# A nanobody against formylmethanofuran dehydrogenase subunit C

The target is formylmethanofuran dehydrogenase subunit C from Gammaproteobacteria, possibly a single domain of it.

Target sequence: MSALTFSAKHETAQRVDMSPLVCQLLKELSLADIAAIELQNGKRKIRVDELFDISGEDSQDIIINNSYAKLDFIGKELASGRMTVQGEAGAYFGMG

Starting nanobody, numbered sequentially along the chain: EVQLVESGGGLVQAGGSLRLSCVASGITIEDNLMAWYRQPPGNERDWVATIYKDSTGYADSVKGRFTVSRDNAKNTLYLQMNSLEPEDTATYYCWDHYNNIWGQGTLVTVSS

The predicted pose of the binder on its target:
């Protein structure tokens, strides 16, 4: 039983809207469905599992690993649980 | 034009039930990440429930009493609310992740 960890596999050229990856929204969702979530990446979408390796299971304790400055809105409107960023973060980190 | 329109709110006695609807237009909501939120009077907006593909999730305060569901043929998201309590009083909003769009809200008042 470990933190649900999204480890970036590469950096993107365009900004990524990370706002869907917040503890309350992911509560009780299956890992397979979480992996399939599409994040806004510039004018296109990118699947979570295309950008991140996913490990762990506890959606109420999220880690963003290998984070970089184009990952925007990490923790936006976080209402419960905990999110930790390992690396850099983009715009609106920790803001609602 | 992309729109989410909530309905089904109203005044209900404690212990009662309501079903909220969120009709989407201008987009297809099939398999989208969608959520219900609520804003109690004078308070911040709180997450209530999420639906995505085959997964659903609920806030602890509503688990076992509320059920989120989706009818893809009607392009409609539902929130079935049972065993309502006065603390469930709030304006309820639906949200669509793909378009980052909120509905206008529907007021639910639960009286004791």
């Amino acid at each position: 039983m470990s933190a649900l960890t999204f480890s970036a596999k590469h950096e993107t050229a365009q900004r990524v809207d990370m706002s869907p990856l917040v503890c309350q929204l992911l509560k009780e969702l299956s890992l397979a469905d979480i992996a399939a979530i599409e994040l806004q990446n510039g004018k296109r979408k990118i699947r979570v599992d295309e950008l991140f390796d996913i490990s762990g299971e506890d959606s109420q304790d999220i880690i963003i690993n290998n984070s970089y400055a184009k990952l925007d809105f990490i923790g936006k409107e976080l209402a419960s649980g905990r999110m930790t960023v390992q690396g850099e973060a983009g715009a609106y980190f920790g803001m609602g | 034009e992309v729109q989410l329109v909530e309905s089904g709110g109203g005044l209900v006695q404690a212990g009662g039930s309501l079903r909220l609807s969120c009709v989407a237009s201008g987009i297809t909501i099939e398999d989208n990440l969608m959520a219900w939120y609520r804003q109690p009077p004078g308070n911040e907006r709180d997450w209530v429930a999420t639906i995505y593909k085959d997964s659903t999730g609920y806030a602890d305060s509503v688990k076992g009493r509320f059920t989120v569901s989706r009818d893809n043929a009607k392009n409609t998201l539902y929130l079935q609310m049972n065993s309502l309590e006065p603390e469930d009083t709030a304006t309820y909003y639906c949200w669509d992740h793909y378009n980052n769009i909120w509905g206008q809200g529907t007021l639910v008042t639960v009286s004791s």

All structures and effects described here were inferred from computer predictions rather than measured.

## CDR2 and the target surface from L25 to I37

The Y52F swap in the binder's CDR2 was predicted to strengthen binding. The tyrosine had rested against the target's D33, A36 and I37 and made a hydrogen bond to the backbone of A36. Phenylalanine gave up that bond but kept the packing. Burying a hydroxyl costs it its contact with water, so a plain aromatic ring may have suited this partly nonpolar patch better. The variant became the working design.

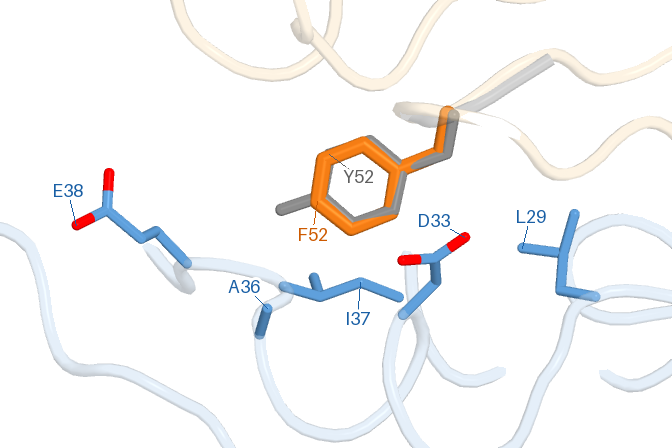
Y52F near target D33, A36 and I37, with the old side chain gray, the new one orange and target residues blue. Throughout, dashed lines are the polar contacts of just the one model drawn; only those that persist from model to model count as bonds in the text.

T50I/K53R, both in CDR2, came out far behind in the prediction and was dropped. T50 had hydrogen-bonded to the backbone of target L25 while touching L25 and L29, and K53 had lain against target D33 and A36. The variant had no reliable docked structure, so its contacts could not be read. Isoleucine lacks threonine's hydroxyl, which offered one possible explanation, although the two swaps were not separated.

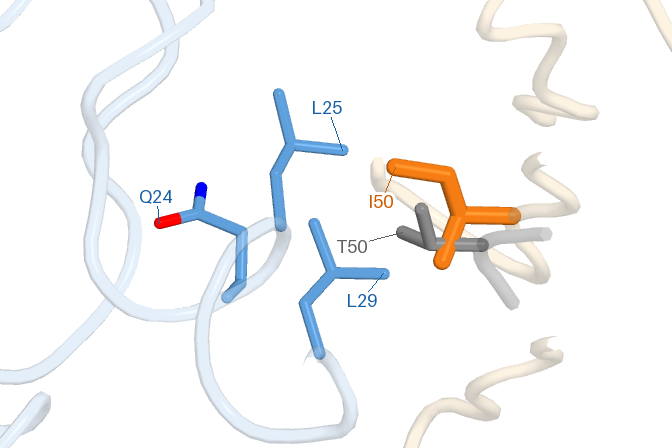
T50I beside target Q24, L25 and L29.

T50V/Y98P was predicted to be very harmful and was also set aside. Valine has nearly the shape of threonine but cannot make its hydrogen bond to target L25. In CDR3, Y98 had touched target K45 and bonded to it through the binder's backbone, which proline would stiffen and deprive of an amide hydrogen. With no dependable binding arrangement to inspect, either swap could have been responsible.

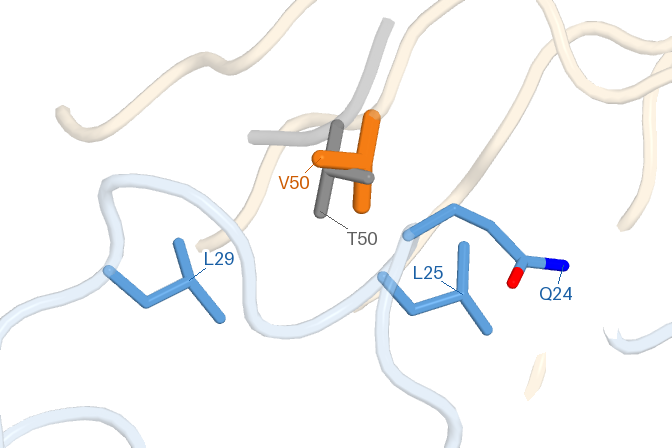
T50V beside target Q24, L25 and L29.

The CDR2 pair S55A/T56V was predicted to weaken binding and was not kept. S55 had nestled against target L29 and D33, with hydrogen bonds to S30 and D33, whereas alanine only grazed L29 and D33. Position 56 made little contact as either threonine or valine. The binder's T50 also lost its packing against target L29, and K53 its packing against D33. The missing serine hydroxyl was the likelier cause, since it had tied this loop to the target.

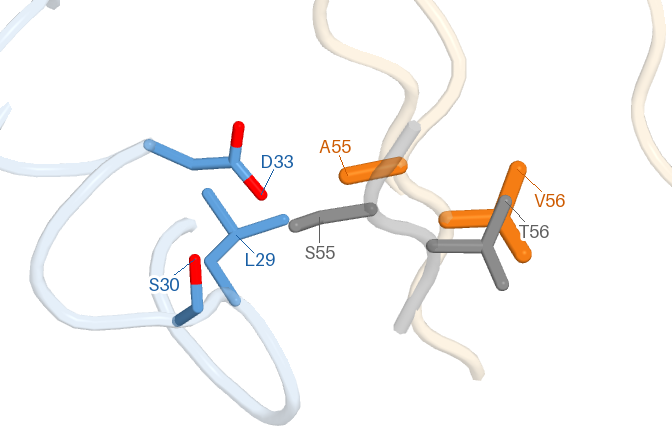
S55A/T56V with target L29, S30 and D33.

With F52Y/K53G/G57A, all in CDR2, the nanobody was predicted to bind much worse, and the working design stood. No trustworthy complex emerged. Tyrosine at 52 had docked in the starting design, so that reversal alone seemed unlikely to explain the result. Glycine at 53 removed a side chain that had covered target D33 and A36. Alanine at 57 added a methyl group where glycine had skimmed target K27, E28 and L29, perhaps with little room to spare.

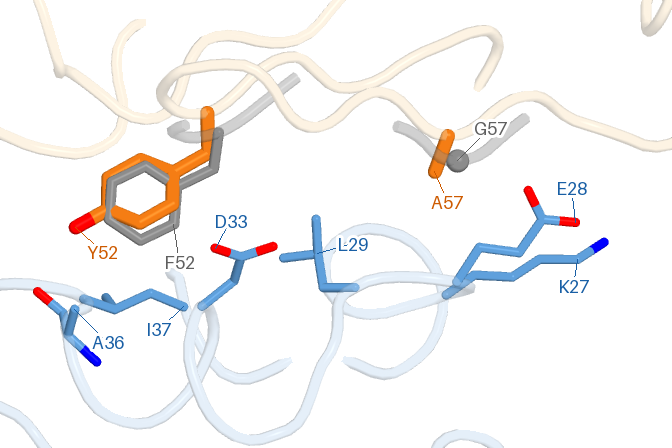
F52Y/G57A with target K27, E28, L29, D33, A36 and I37.

F52Q/G57K was predicted to destabilize the complex severely and was discarded. The nanobody docked differently. In place of the phenylalanine's packing against target D33, A36 and I37, Q52 made a hydrogen bond to the backbone of target E11. K57 lay along target K9, H10 and E11, forming a salt bridge with E11. These new contacts belonged to a much poorer model, suggesting that the original site had become a bad fit.

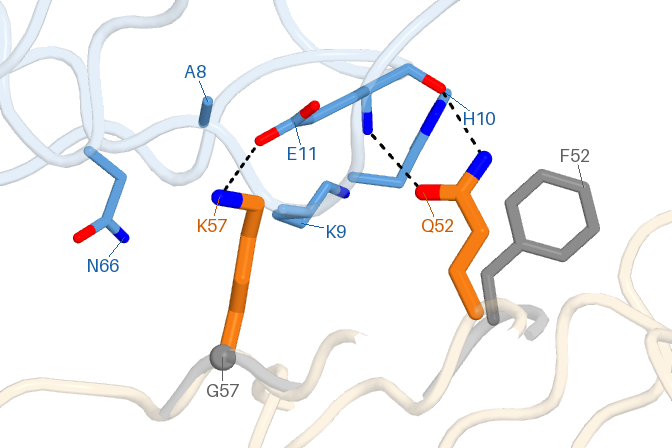
G57K/F52Q near target A8, K9, H10, E11 and N66, with the old binder laid onto the new pose.

A35L/S55N fell far behind in the prediction and went no further. The binder's A35, in CDR1, had only brushed target L25, while S55 had held its hydrogen bonds to target S30 and D33. The variant could not be placed with confidence. Leucine may have crowded the interface or the nanobody itself, and asparagine, although polar, may have been too long to reproduce serine's bonding geometry.

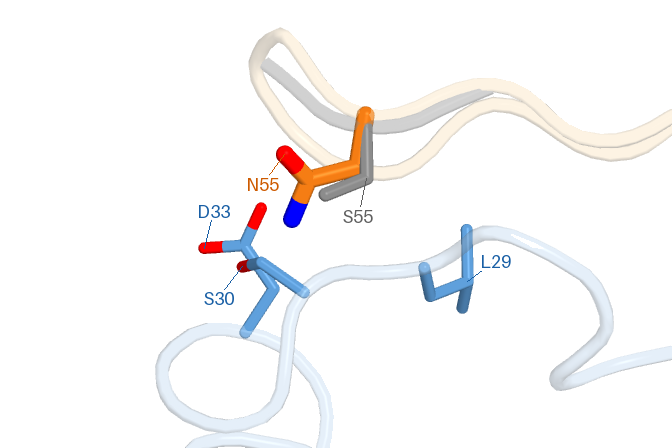
S55N by target L29, S30 and D33, with the variant laid onto the earlier design's pose.

## The three loops and target D33, E38 and K45

D31G/K53R/Y98N was predicted to be helpful and became the working design. Arginine at 53 kept the lysine's packing against target D33 and A36 and added a salt bridge to D33, although it also came near the like-charged target R47. N98 lost the tyrosine's packing against target K45 but retained the backbone hydrogen bond. Position 31, in CDR1, had no lasting contact before or after.

The salt bridge was a plausible contributor, though no swap was isolated. Because arginine was accommodated here, T50I became the stronger suspect in the earlier T50I/K53R result.

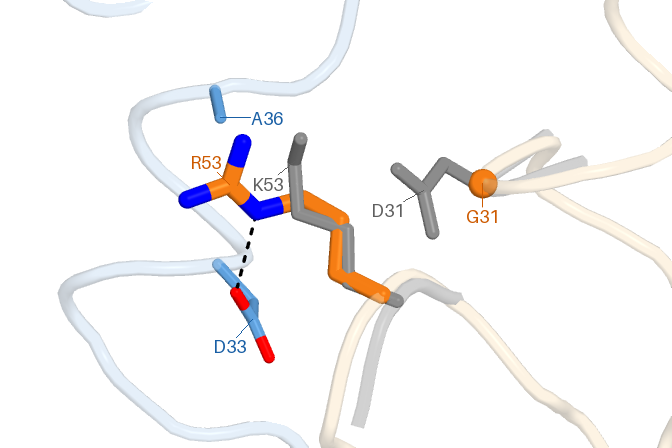
K53R/D31G with target D33 and A36.

D54G/H97N was predicted to be harmless but brought no gain, so it was not adopted. In CDR2, position 54 bonded to target D33 through its own backbone, which glycine could do as well as aspartate. In CDR3, asparagine reproduced the histidine's packing against target P20 and its hydrogen bond to the backbone of E38. The preserved contacts fitted the neutral result.

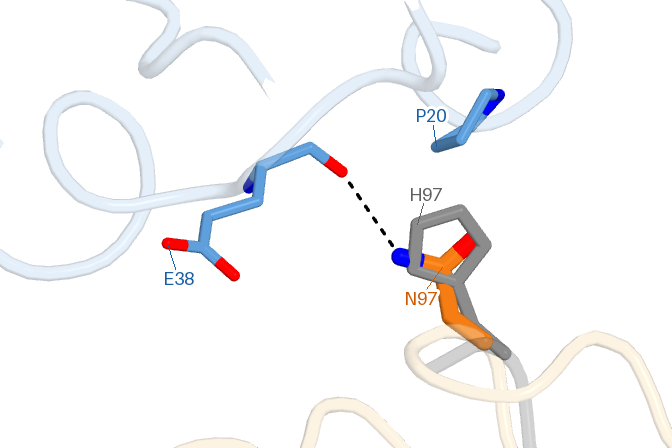
H97N beside target P20 and E38.

N32D/D54G came out about level in the prediction, leaving the working design unchanged. Position 32, in CDR1, did not consistently reach the target as either asparagine or aspartate. G54 again maintained the backbone hydrogen bond to target D33.

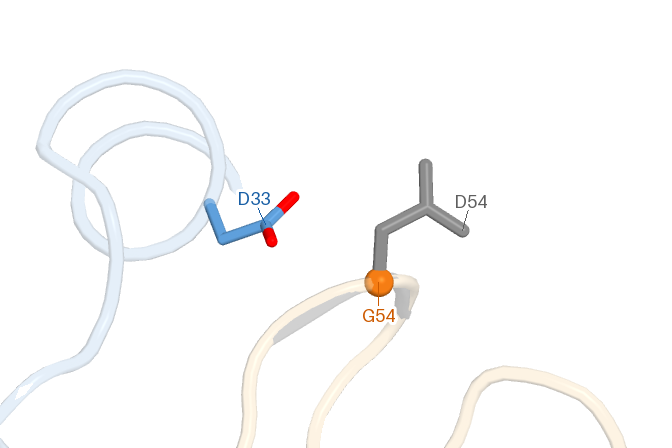
D54G next to target D33.

D54G alone was likewise predicted to make little difference and was not carried forward. The backbone bond to target D33 survived, so the aspartate side chain appeared dispensable. Removing a negative charge near an acidic target residue might have been expected to help, but no net benefit appeared. This single swap also suggested that H97N and N32D had each been roughly neutral.

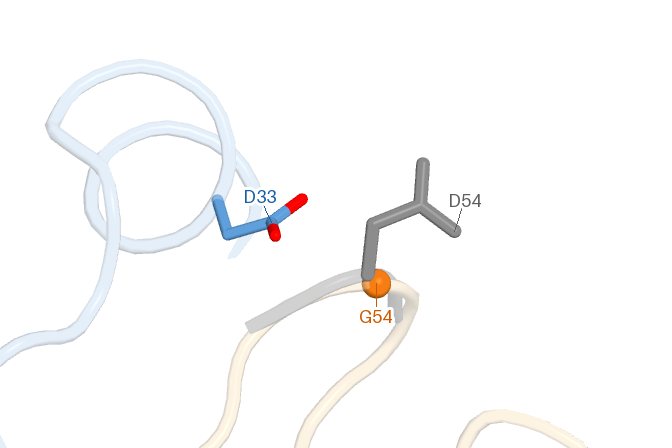
The single swap D54G next to target D33.

E30S/N32D/H97N/N98S was predicted to stabilize the complex and took over as the working design. The binder's positions 30 and 32, in CDR1, remained without regular target contacts. N97 kept the hydrogen bond to the backbone of target E38, this time without packing against P20, and S98 kept the backbone bond to target K45. These contacts did not explain the gain. The earlier neutral results for N32D and H97N pointed tentatively to E30S, N98S or the combination.

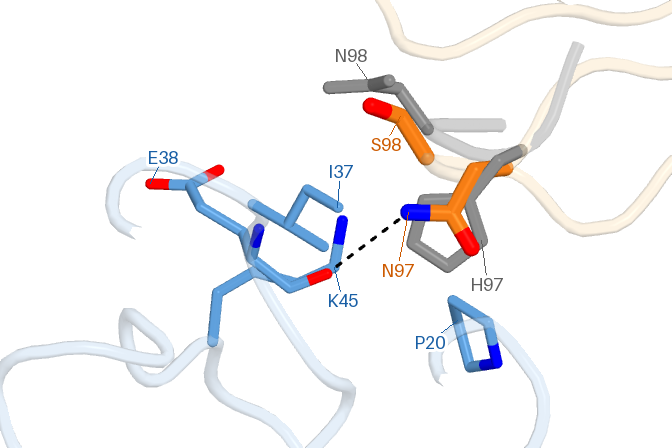
H97N/N98S with target P20, I37, E38 and K45.

## The target's L25 to D33 stretch and the E38 strand

T50W/R53N/G57R/N97F was predicted to weaken binding greatly and was dropped. It produced no credible docked structure. Tryptophan replaced the small threonine bonded to target L25, and asparagine at 53 could not form arginine's salt bridge to target D33. Arginine at 57 put a long side chain beside target K27 to L29, and phenylalanine at 97 had no polar group to bond to the backbone of target E38. Any of these could have mattered.

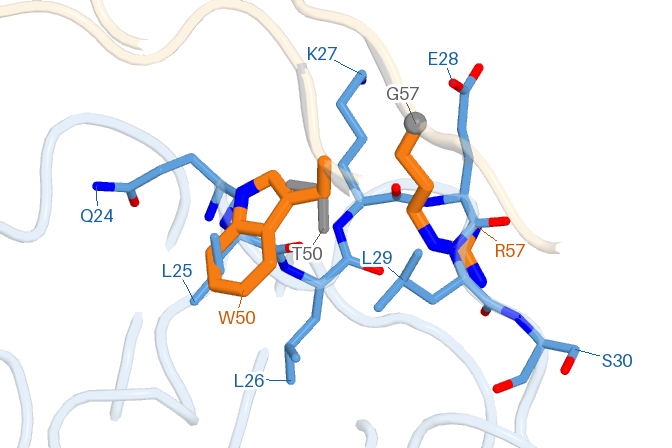
T50W/G57R along target Q24 to S30, with the variant laid onto the earlier design's pose.

D54S/T56I, in CDR2, came out ahead in the prediction and became the working design. D54 had by then been making only slight contact with target D33, and serine formed a hydrogen bond to it. Isoleucine at 56, much like threonine, only skirted target E28 and L29. Elsewhere, the binder's R53 lost its salt bridge to target D33, and K63 its packing against target E28.

Since D54G had been neutral, removing the charge was probably not enough, and serine's ability to donate a hydrogen bond may have made the difference. A contribution from T56I could not be excluded.

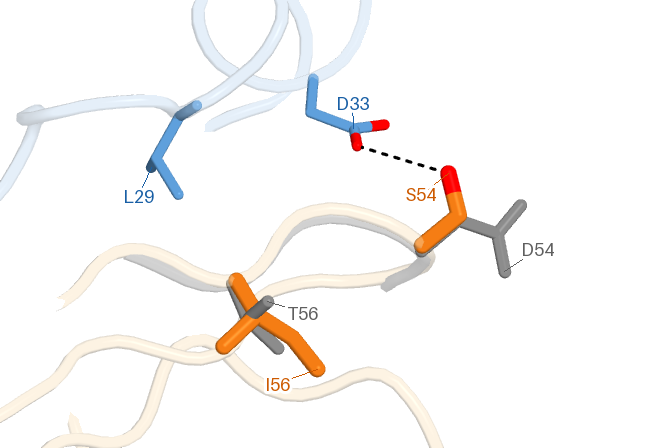
T56I/D54S with target L29 and D33.

The A35K/G57R/N97K variant was predicted to bind far worse and was not retained. Its placement on the target was too uncertain to yield contacts. Long, positive side chains replaced the alanine near target L25, the glycine near target K27 to L29 and the asparagine bonded to the backbone of target E38. The acidic target residues E28 and E38 might have looked like good partners, but crowding or the cost of burying charge may have outweighed any attraction.

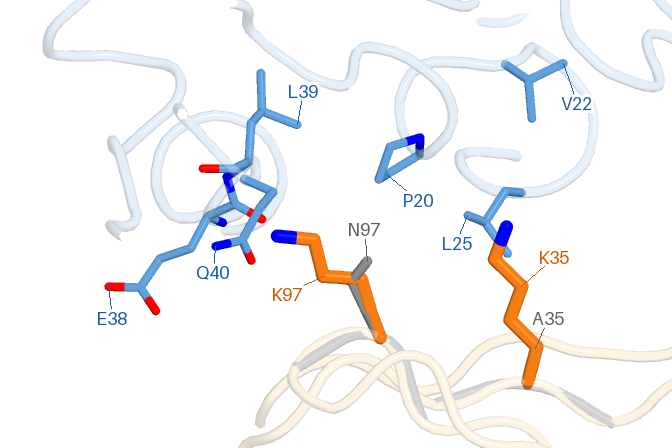
N97K/A35K near target P20, V22, L25 and E38 to Q40, with the variant laid onto the earlier design's pose.

S54N/S55R, in CDR2, was predicted to be strongly harmful, so the working design stayed. N54 lost the serine's hydrogen bond to target D33. R55 still touched target L29 and made a salt bridge to D33, but the hydrogen bonds of S55 were gone. The binder's T50 lost its bond to target L25 and its packing against L29, and R53 no longer rested on D33. New contacts from binder F52 to target L29 and from binder N100 to target D17 did not compensate. The larger residues had probably pushed the loop out of its close fit.

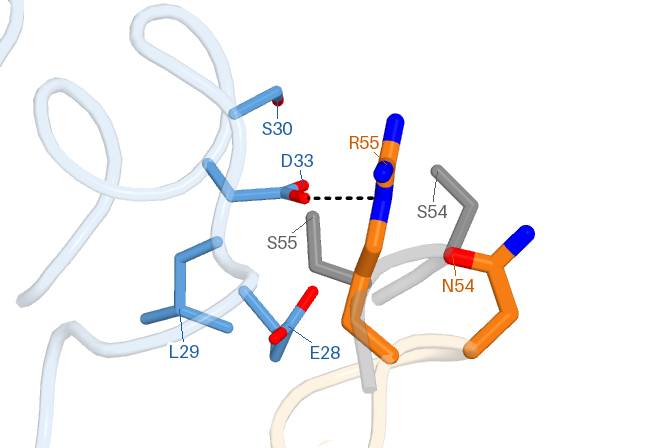
S55R/S54N with target E28, L29, S30 and D33.

## The resulting complex

The best design overall was the one that added D54S/T56I. It differed from the start by E30S/D31G/N32D/Y52F/K53R/D54S/T56I/H97N/Y98S and was predicted to bind far better, with a confidently modelled interface.

Final nanobody: EVQLVESGGGLVQAGGSLRLSCVASGITISGDLMAWYRQPPGNERDWVATIFRSSIGYADSVKGRFTVSRDNAKNTLYLQMNSLEPEDTATYYCWDNSNNIWGQGTLVTVSS

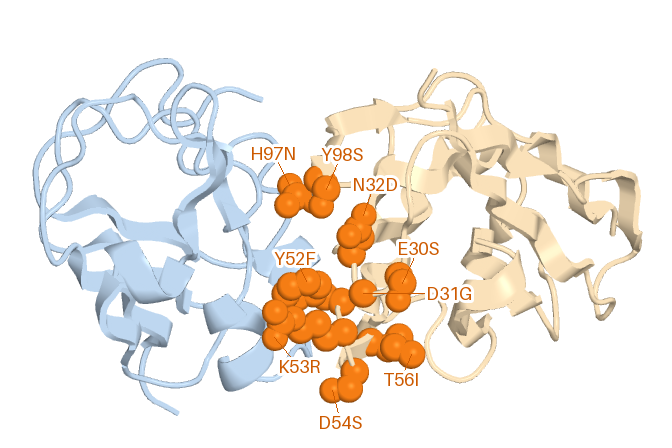
The whole final complex, with the target pale blue, the binder pale orange and side chains that differ from the start as orange spheres.

## What this target wants from a binder

The predictions favored an interface centered on CDR2. Binder position 52 did best with phenylalanine against target D33, A36 and I37. Small hydroxyl-bearing residues supplied the hydrogen bonds: T50 to the backbone of target L25, S54 to target D33, and S55 to target S30 and D33. Arginine suited position 53, packing against target D33 and A36, although its salt bridge did not persist.

Around this center, the binder's W47 and W95 covered target L25, and its L33 touched target I37. Framework residues D60 and K63 paired with target K27 and E28, and the backbone of binder Y58 bonded to E28. None of these was varied. In CDR3, compact polar residues were enough, with N97 bonding to the backbone of target E38 and S98 to target K45 through its own backbone. Binder positions 30 to 32 tolerated change.

The predictions disfavored every variant that replaced the binder's T50, S55, G57 or A35, as well as those with proline at 98, or phenylalanine or lysine at 97. All of these swaps came with others, so the individual blame remained uncertain. Taken together, they favored keeping the close-fitting positions small and preserving their hydrogen bonds over adding bulk or reaching for extra salt bridges.